The target is a DUF1440 domain-containing protein from Hymenobacteraceae, and the binder is a 74-residue minibinder.

Target sequence: MKTKLKKQKKKYKDRGQNSIWQALGSGLAGAVAVTLIHETARRFIPDAPRMDVLGMRAIAKGMYKLDEQPPEANELFNWSIIGDLVSNTLYYSIGANGQQPWVKGTLLGSLAGIGGVVLPGPMGLGEEPSGRTPQTKAMTIAWYLLGGLVTAATAQAISQTNRNHRMPEDWAM

Starting binder sequence: MKEEEIIKLAIMVKGYEVVIDLFKKGIENIEENSPDGDKDAKAALKEARAALKTLQLFHSPTKKLYEKELKEAQ

The two are predicted to dock like this:
């Protein structure tokens, strides 16, 4: 009995992590949402965050440390976007696997936003792109929080579909 | 360059369409398959609807900008 219950508990725990691809898909949805909101806002809203500038600076700084020349601005921007999508997908996916996706999405999104305001200075990237004004800081946190919420919504939608995948077959009678 | 910006705007518009469609389908799924009084589903729906509204509010001006830039390039 105890051995059988222990095996059953282990199976249940493993099934809670069975769908890493669903977690990555949820994280990708959040990362895309953050990127879309950011890219629209910087075109229309005064003092909107410029996380693209921070990403470009981070890549260029890393390349200079490797004695490489960064590409021209448009290509560097594209690499910044790709890097943001990959890193944010992986980051948000942490909260999309298992229980309480809304709590985890809110926490991860808030932490990402706060980190996006406070970390660029110590990283030598400058504080102004994500924190020029109080409004810039607020938008930075809000955009990343939105990404966490999108991840959570996607994860819950996938979870609901999985639970309801077994349609009642007796209605066909 | 102008061509590169038009391409970025096109990608953004398509991105909004995909994400908005996924959200609408996710909301419909939660609504159809959740028992009445499910607090977790209620909280999820409230947040999903707010996120959807935000995405739609940003999608509209992005699409208008894309259409404007595309028309001016022709």
């Amino acid at each position: 009995m105890k051995t059988k219950l222990k095996k059953q508990k282990k199976k249940y725990k493993d099934r809670g992590q069975n769908s890493i691809w669903q977690a990555l898909g949820s994280g990708l949805a959040g990362a895309v949402a953050v990127t879309l909101i950011h890219e629209t806002a910087r075109r229309f809203i005064p003092d909107a965050p410029r996380m693209d500038v921070l990403g470009m600076r981070a890549i260029a700084k890393g390349m200079y440390k490797l004695d490489e020349q960064p590409p021209e601005a448009n290509e560097l921007f594209n690499w910044s976007i790709i890097g943001d999508l990959v890193s944010n997908t992986l980051y948000y996916s942490i909260g999309a696997n298992g229980q309480q996706p809304w709590v985890k999405g809110t926490l991860l999104g808030s932490l990402a936003g706060i980190g996006g305001v406070v970390l660029p200075g110590p990283m030598g990237l400058g504080e102004e792109p994500s924190g020029r004004t109080p409004q810039t800081k607020a938008m930075t946190i809000a955009w990343y929080l939105l990404g966490g919420l999108v991840t959570a919504a996607t994860a819950q939608a996938i979870s609901q579909t999985n639970r309801n995948h077994r349609m009642p077959e007796d209605w066909a009678m | 360059m102008k061509e590169e910006e038009i391409i970025k705007l096109a990608i953004m518009v398509k991105g909004y369409e995909v994400v908005i469609d996924l959200f609408k389908k996710g909301i419909e799924n939660i609504e159809e398959n959740s028992p009445d009084g499910d607090k977790d589903a209620k909280a999820a729906l409230k947040e999903a609807r707010a996120a959807l509204k935000t995405l739609q509010l940003f999608h509209s001006p992005t699409k208008k900008l894309y259409e404007k830039e595309l028309k001016e390039a022709q």

Every structure and every effect on binding described here is a computer prediction, not a measurement.

## Round 1: E28K

The first mutation, E28K, swaps a negative side chain for a positive one on helix 1 of the binder. The result ranks about level with the starting sequence, which therefore stays as the working design. Glutamate 28 has no steady contact with the target, and neither does the lysine that replaces it. Reversing a charge is a drastic change in chemistry, but here it probably has nothing on the target to act on.

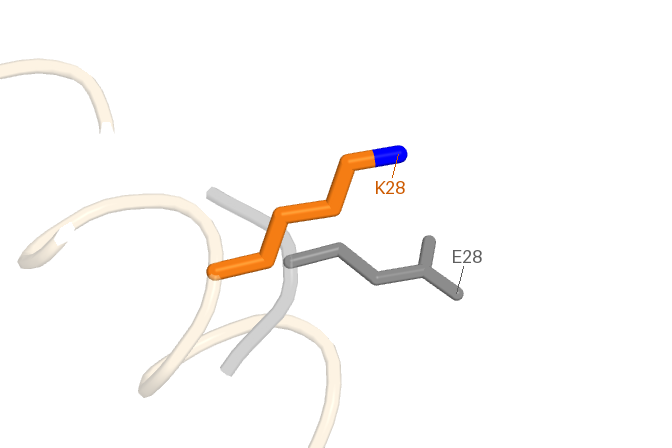
E28K in close-up, with the old side chain in gray and the new one in orange; target residues are shown in blue when close enough, and here none is. Throughout, dashed lines are the polar contacts of just the one model drawn; the discussion ignores those that don't recur across predictions.

## Round 2: Y16V

Y16V, also on helix 1, replaces a large aromatic residue carrying a hydroxyl with a small, purely greasy one. The variant ranks far lower, and the working design is unchanged. In that design, binder Y16 lies against target L36, hydrogen-bonds to the backbone of L36 and forms another hydrogen bond with T40. With valine, the model no longer settles on a reliable placement, so its new contacts can't be read. A likely reason for the drop is that valine can't make a side-chain hydrogen bond and offers less surface to L36.

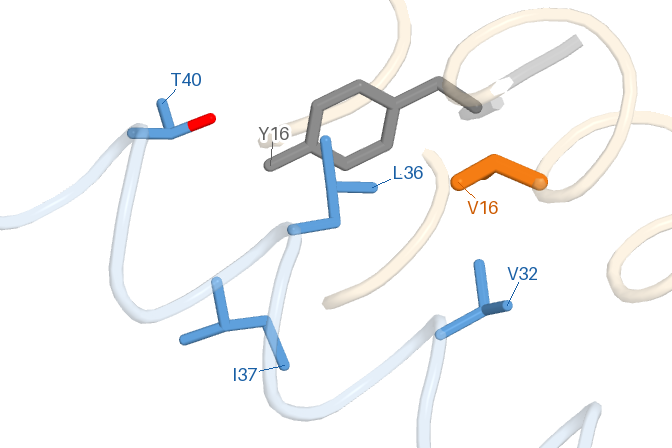
Y16V in close-up, with target residues V32, L36, I37 and T40.

## Round 3: M12F

One turn earlier on the same helix, M12F trades a flexible, unbranched side chain for a rigid aromatic ring. The modelled interaction gets much weaker, and the mutation is not kept. M12 rests on target residues L36, E39 and T40. The phenylalanine version has no trustworthy placement, so there is no new contact to compare. Both side chains are hydrophobic, which suggests that shape matters here as well as greasiness: a stiff ring may not fit where methionine can bend.

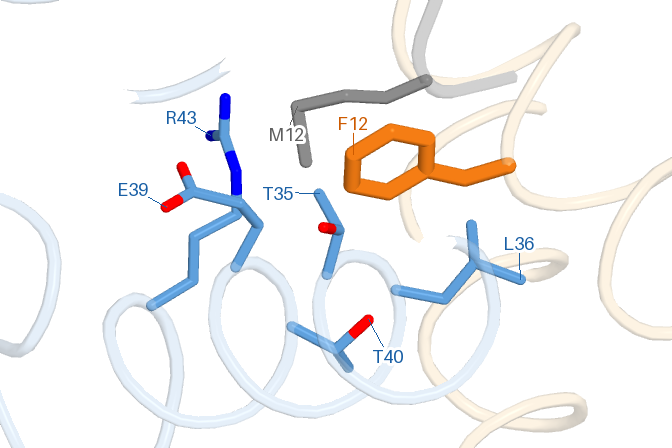
M12F in close-up, with target residues T35, L36, E39, T40 and R43.

## Round 4: G15S + T62H

This round pairs G15S on helix 1 with T62H on helix 2. Together they are predicted to destabilize the complex, and the working design stands. G15 only grazes target L36; the serine only grazes I37. At position 62, threonine's hydrogen bond to target T40 disappears, and histidine finds no steady partner. The whole binder also sits differently on the target, so these changes may be consequences of the shift as much as causes. The pair doesn't show which mutation does the harm.

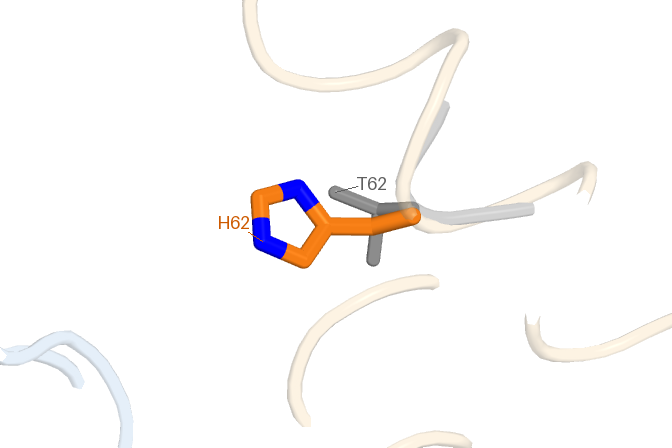
T62H in close-up, with the old binder laid onto the new pose; no target residue is close enough to be drawn.

## Round 5: L9R + F58L

L9R puts a positive charge on helix 1, while F58L removes an aromatic ring from helix 2. The pair ranks far worse, so neither mutation is carried forward. Binder L9 starts with only a marginal touch on target R43. F58 is much more involved, reaching I37, T40, A41, I45 and W143. No dependable placement emerges for the double mutant. Arginine near the target's own R43 could bring repulsion, and leucine is smaller than phenylalanine, but the round can't separate the two effects.

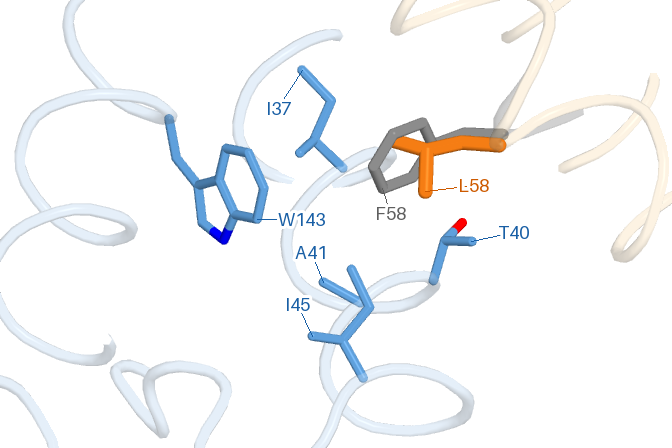
F58L in close-up, with target residues I37, T40, A41, I45 and W143.

## Round 6: K8I

K8I exchanges a long, charged side chain near the start of helix 1 for a branched hydrophobic one. The modelled interface deteriorates badly, and K8 remains in the working design. The lysine lies along target F77. Isoleucine loses that contact and merely brushes R43. Being greasy is evidently not enough at this position; the shorter side chain probably fails to cover the aromatic ring that lysine reaches.

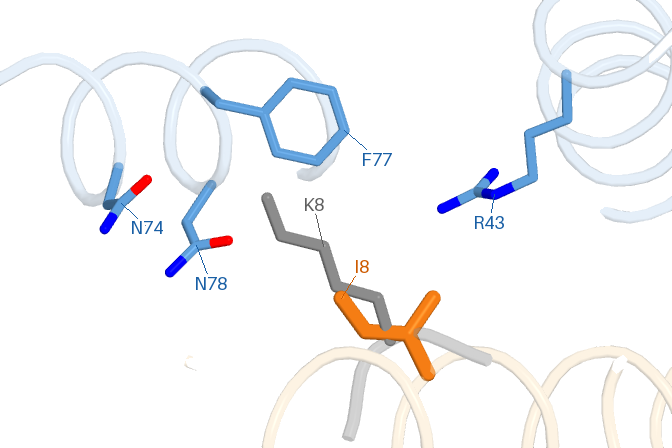
K8I in close-up, with target residues R43, N74, F77 and N78.

## Round 7: F58M

F58M tests helix 2 with a single mutation, replacing the aromatic ring with a flexible hydrophobic chain. It ranks far below the working design, which stays in place. Methionine still covers target I37, T40 and A41 but gives up I45 and W143. Farther away, the hydrogen bond between binder N29 and target T161 is also lost. The likely lesson is that this pocket wants the breadth of an aromatic ring, since a side chain that is merely hydrophobic fills only part of it.

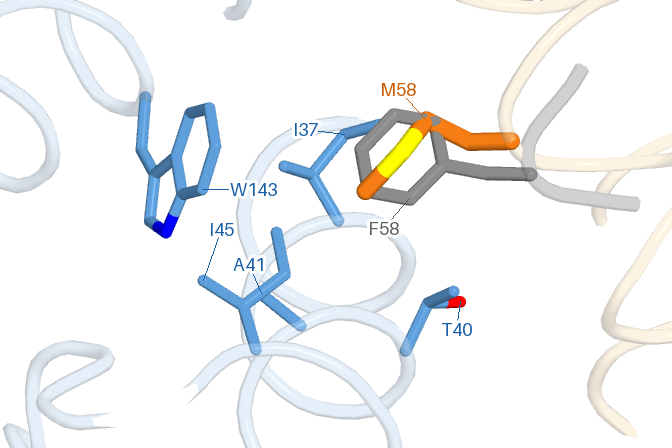
F58M in close-up, with target residues I37, T40, A41, I45 and W143.

## Round 8: Y16D

Y16D returns to the helix 1 tyrosine and puts a short, negatively charged side chain in its place. The variant ranks worse, and Y16 is retained. The packing on target L36 and the hydrogen bonds to the L36 backbone and to T40 all vanish, and aspartate makes no steady contact of its own. The binder also takes up a different pose. Aspartate can hydrogen-bond, so polarity alone doesn't seem to meet the need; the missing aromatic bulk is a plausible reason.

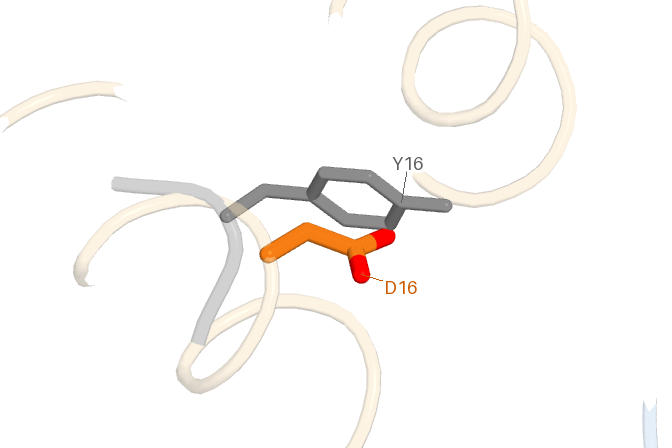
Y16D in close-up, with the old binder laid onto the new pose; no target residue is close enough to be drawn.

## Round 9: L65V

L65V, near the end of helix 2, shortens a hydrophobic side chain while keeping its character. It is predicted to destabilize the complex strongly, and L65 stays. Yet both leucine and valine rest on target F44, and no other contact is seen to change. The smaller side chain may cover the ring less fully, but the contacts don't account for so large a drop.

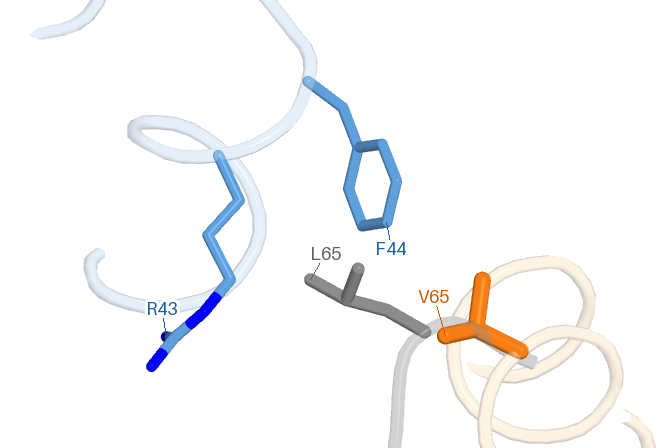
L65V in close-up, with target residues R43 and F44.

## Round 10: F23V + F58H

Two aromatic residues change at once: F23V on helix 1 and F58H on helix 2. The modelled interaction gets weaker, leaving the working design as it was. F23 packs against target V150 and A153, whereas V23 meets L149 instead. F58 leaves its group of I37, T40, A41, I45 and W143, and the histidine lands beside Q135. The pose as a whole has moved. Histidine is more polar than phenylalanine and may suit a largely hydrophobic pocket poorly, but the pair leaves each mutation's share unknown.

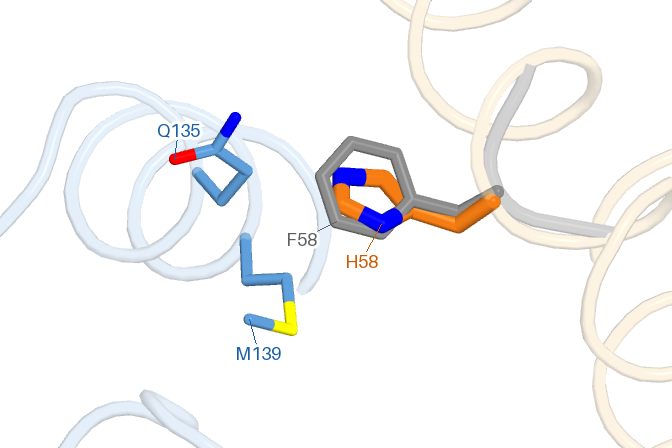
F58H in close-up, with the old binder laid onto the new pose and target residues Q135 and M139.

## Round 11: A41I

A41I enlarges a small hydrophobic residue on helix 2. There is no real change in rank, so the mutation isn't adopted. Alanine has only a glancing touch on target Q156, and isoleucine has no steady contact. Extra greasy surface is expected to help only if it meets something on the target, and here it doesn't appear to.

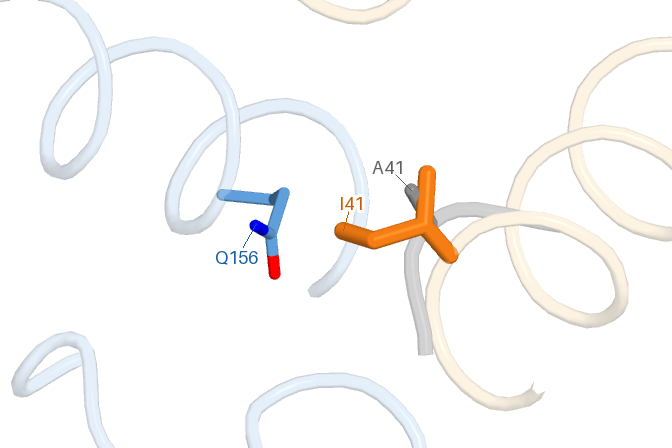
A41I in close-up, with the old binder laid onto the new pose and target residue Q156.

## Round 12: G15T

G15T adds a branched side chain at the helix 1 glycine. The variant ranks far lower, and G15 remains. The contact at this position actually grows: glycine just grazes target L36, while threonine packs against it. Meanwhile, the hydrogen bond from binder N29 to target T161 is lost. The added bulk may crowd a place where the helix runs close to the target, which would explain how a fuller contact can accompany a poorer result.

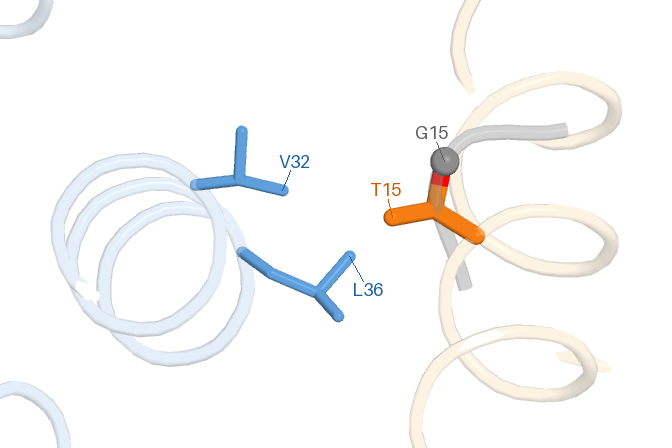
G15T in close-up, with target residues V32 and L36.

## Round 13: N29S

N29S replaces one polar residue on helix 1 with a smaller one. The modelled interface improves, and the mutation becomes part of the working design. Asparagine's hydrogen bond to target T161 is exchanged for a new set: the serine side chain hydrogen-bonds to the Q156 backbone and to the side chains of Q156 and Q160, and it packs on both residues. Nearby, V19 now reaches V150, L22 reaches T154 and F23 reaches W102. A compact hydroxyl probably suits this glutamine-lined patch, letting the helix sit well against it.

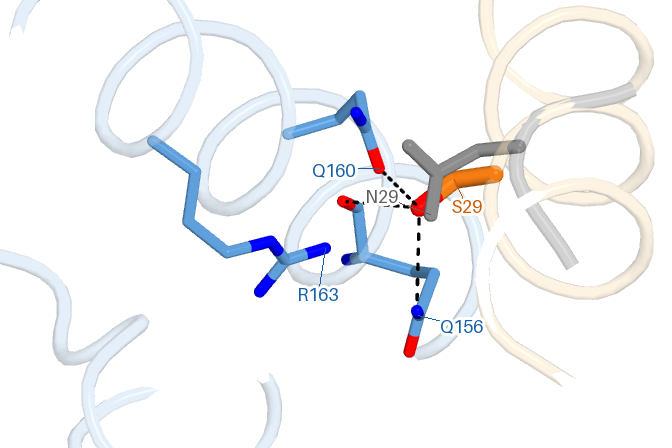
N29S in close-up, with the old binder laid onto the new pose and target residues Q156, Q160 and R163.

## Round 14: V19K + F23I

Starting from the design with S29, V19K introduces a charge in the middle of helix 1 and F23I swaps a ring for a branched chain. The pair ranks far worse and is dropped. K19 lies across target A29, V32 and V150, while I23 keeps V150 but loses W102, L149 and A153. I30 gains W102 and A51 gains L149, but L22 loses T154 and S29 loses its hydrogen bond to the Q156 backbone. A charged lysine among hydrophobic residues is a probable cost, though F23I may contribute too.

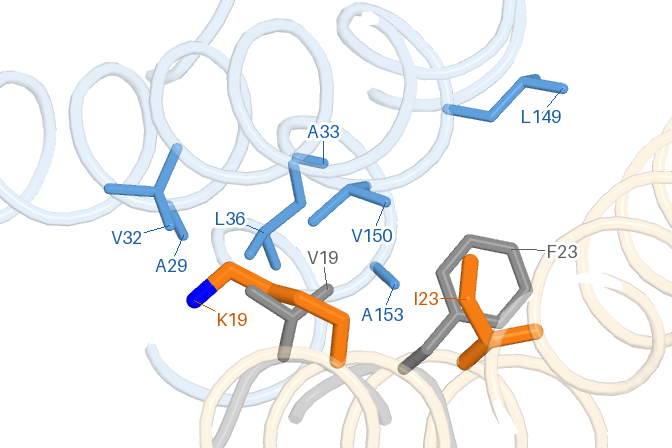
V19K and F23I in close-up, with target residues A29, V32, A33, L36, L149, V150 and A153.

## Round 15: K8Y + F23V

K8Y places an aromatic residue with a hydroxyl near the start of helix 1, and F23V trims a ring farther along. The pair is predicted to stabilize the complex, and both mutations enter the working design. K8 had only a slight touch on target F77; Y8 packs on E39, R43 and F77 and hydrogen-bonds to E39. V23 keeps V150 and A153 but gives up W102 and L149, which I30 and A51 now contact, respectively. There are losses as well, including the hydrogen bond from E47 to W102. Tyrosine's mix of ring and hydroxyl suits its new neighbors, but the gain can't be assigned to either mutation alone.

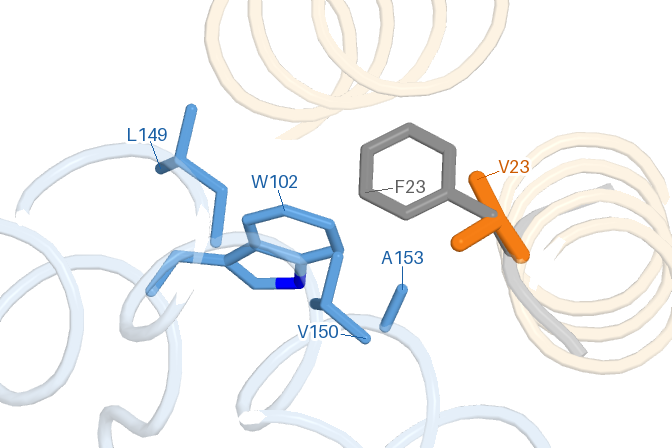
F23V in close-up, with target residues W102, L149, V150 and A153.

## Round 16: S29Y + T62N

S29Y puts a large aromatic side chain where the small serine sits, and T62N changes one polar residue for another on helix 2. The pair ranks lower, and the working design keeps S29 and T62. Y29 still packs on target Q156 and Q160 but makes none of serine's hydrogen bonds. N62 preserves the hydrogen bond to T40. Elsewhere, the salt bridge between binder E5 and target R43 is lost, as is Y8's contact with F77. Tyrosine's size is a reasonable suspect, but the two mutations were not tested apart.

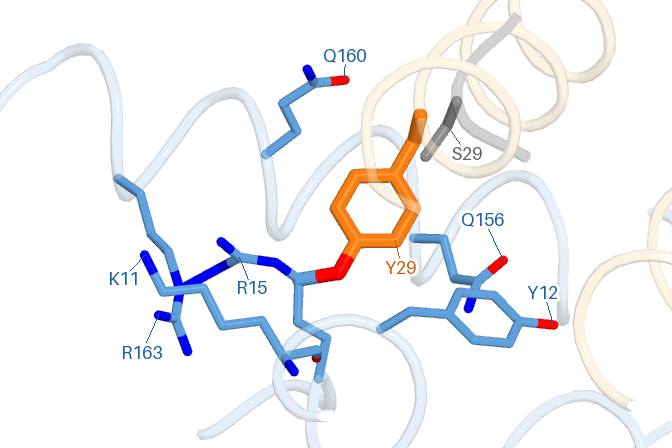
S29Y in close-up, with target residues K11, Y12, R15, Q156, Q160 and R163.

## Round 17: M1S + G37D

M1S alters the first residue of the binder, and G37D adds a negative charge in the loop between the helices. The pair ranks about the same as the working design, so neither is adopted. None of the four side chains involved, old or new, has a steady contact with the target. Their distance from the interface probably explains the indifference.

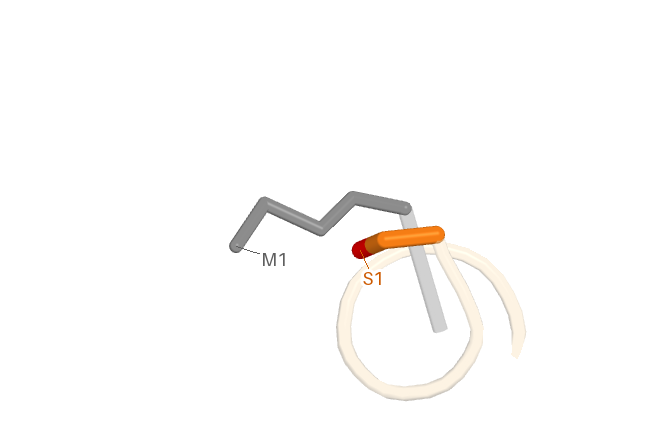
M1S in close-up; no target residue is close enough to be drawn.

## The best design and what this target wants

The best design overall carries K8Y, F23V and N29S, and it ranks far better than the starting sequence.

Final binder sequence: MKEEEIIYLAIMVKGYEVVIDLVKKGIESIEENSPDGDKDAKAALKEARAALKTLQLFHSPTKKLYEKELKEAQ

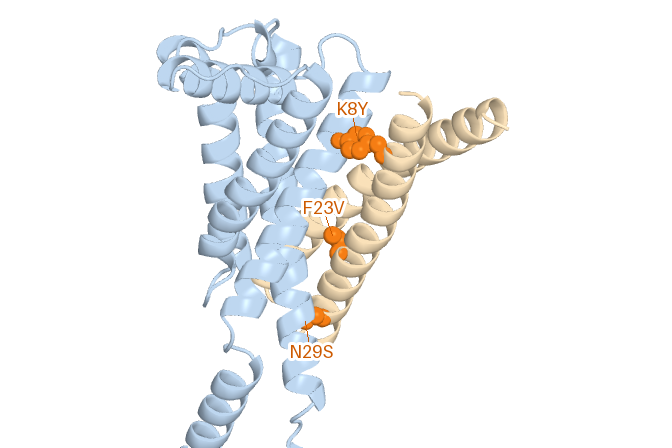
The whole final complex, with the target in pale blue, the binder in pale orange and the side chains that differ from the start as orange spheres.

The predictions favor a binder whose two helices present a mostly hydrophobic face with a few well-placed polar groups. On helix 1, position 16 wants tyrosine, which offers both a ring for L36 and hydrogen bonds; neither valine nor aspartate replaces it. Position 12 favors flexible methionine over phenylalanine. Position 15 is best left as glycine: threonine alone does badly, and serine fails in a pair.

On helix 2, position 58 calls for phenylalanine in the pocket formed by I37, T40, A41, I45 and W143. Methionine alone falls well short, and leucine and histidine appear only in losing pairs. Leucine suits position 65 against F44, for reasons the contacts only partly show. Threonine is the safe choice at 62, though its replacements were never tested alone.

Near Q156 and Q160, position 29 favors a small hydroxyl side chain. Serine beats asparagine in a clean test, while tyrosine loses in a pair. Tyrosine at position 8 looks promising beside E39, R43 and F77, and isoleucine there is a poor choice. Valine is acceptable at 23 in the best design, but its own contribution is unresolved, as is that of tyrosine 8. Position 19 sits among hydrophobic residues, so keeping valine and avoiding a charge is sensible, if not proven.

Changes at positions that barely meet the target, such as 28 and 41, or 1 and 37 together, leave the ranking about where it was. The predictions favor spending effort on the contacting face, and matching size and shape there as carefully as polarity.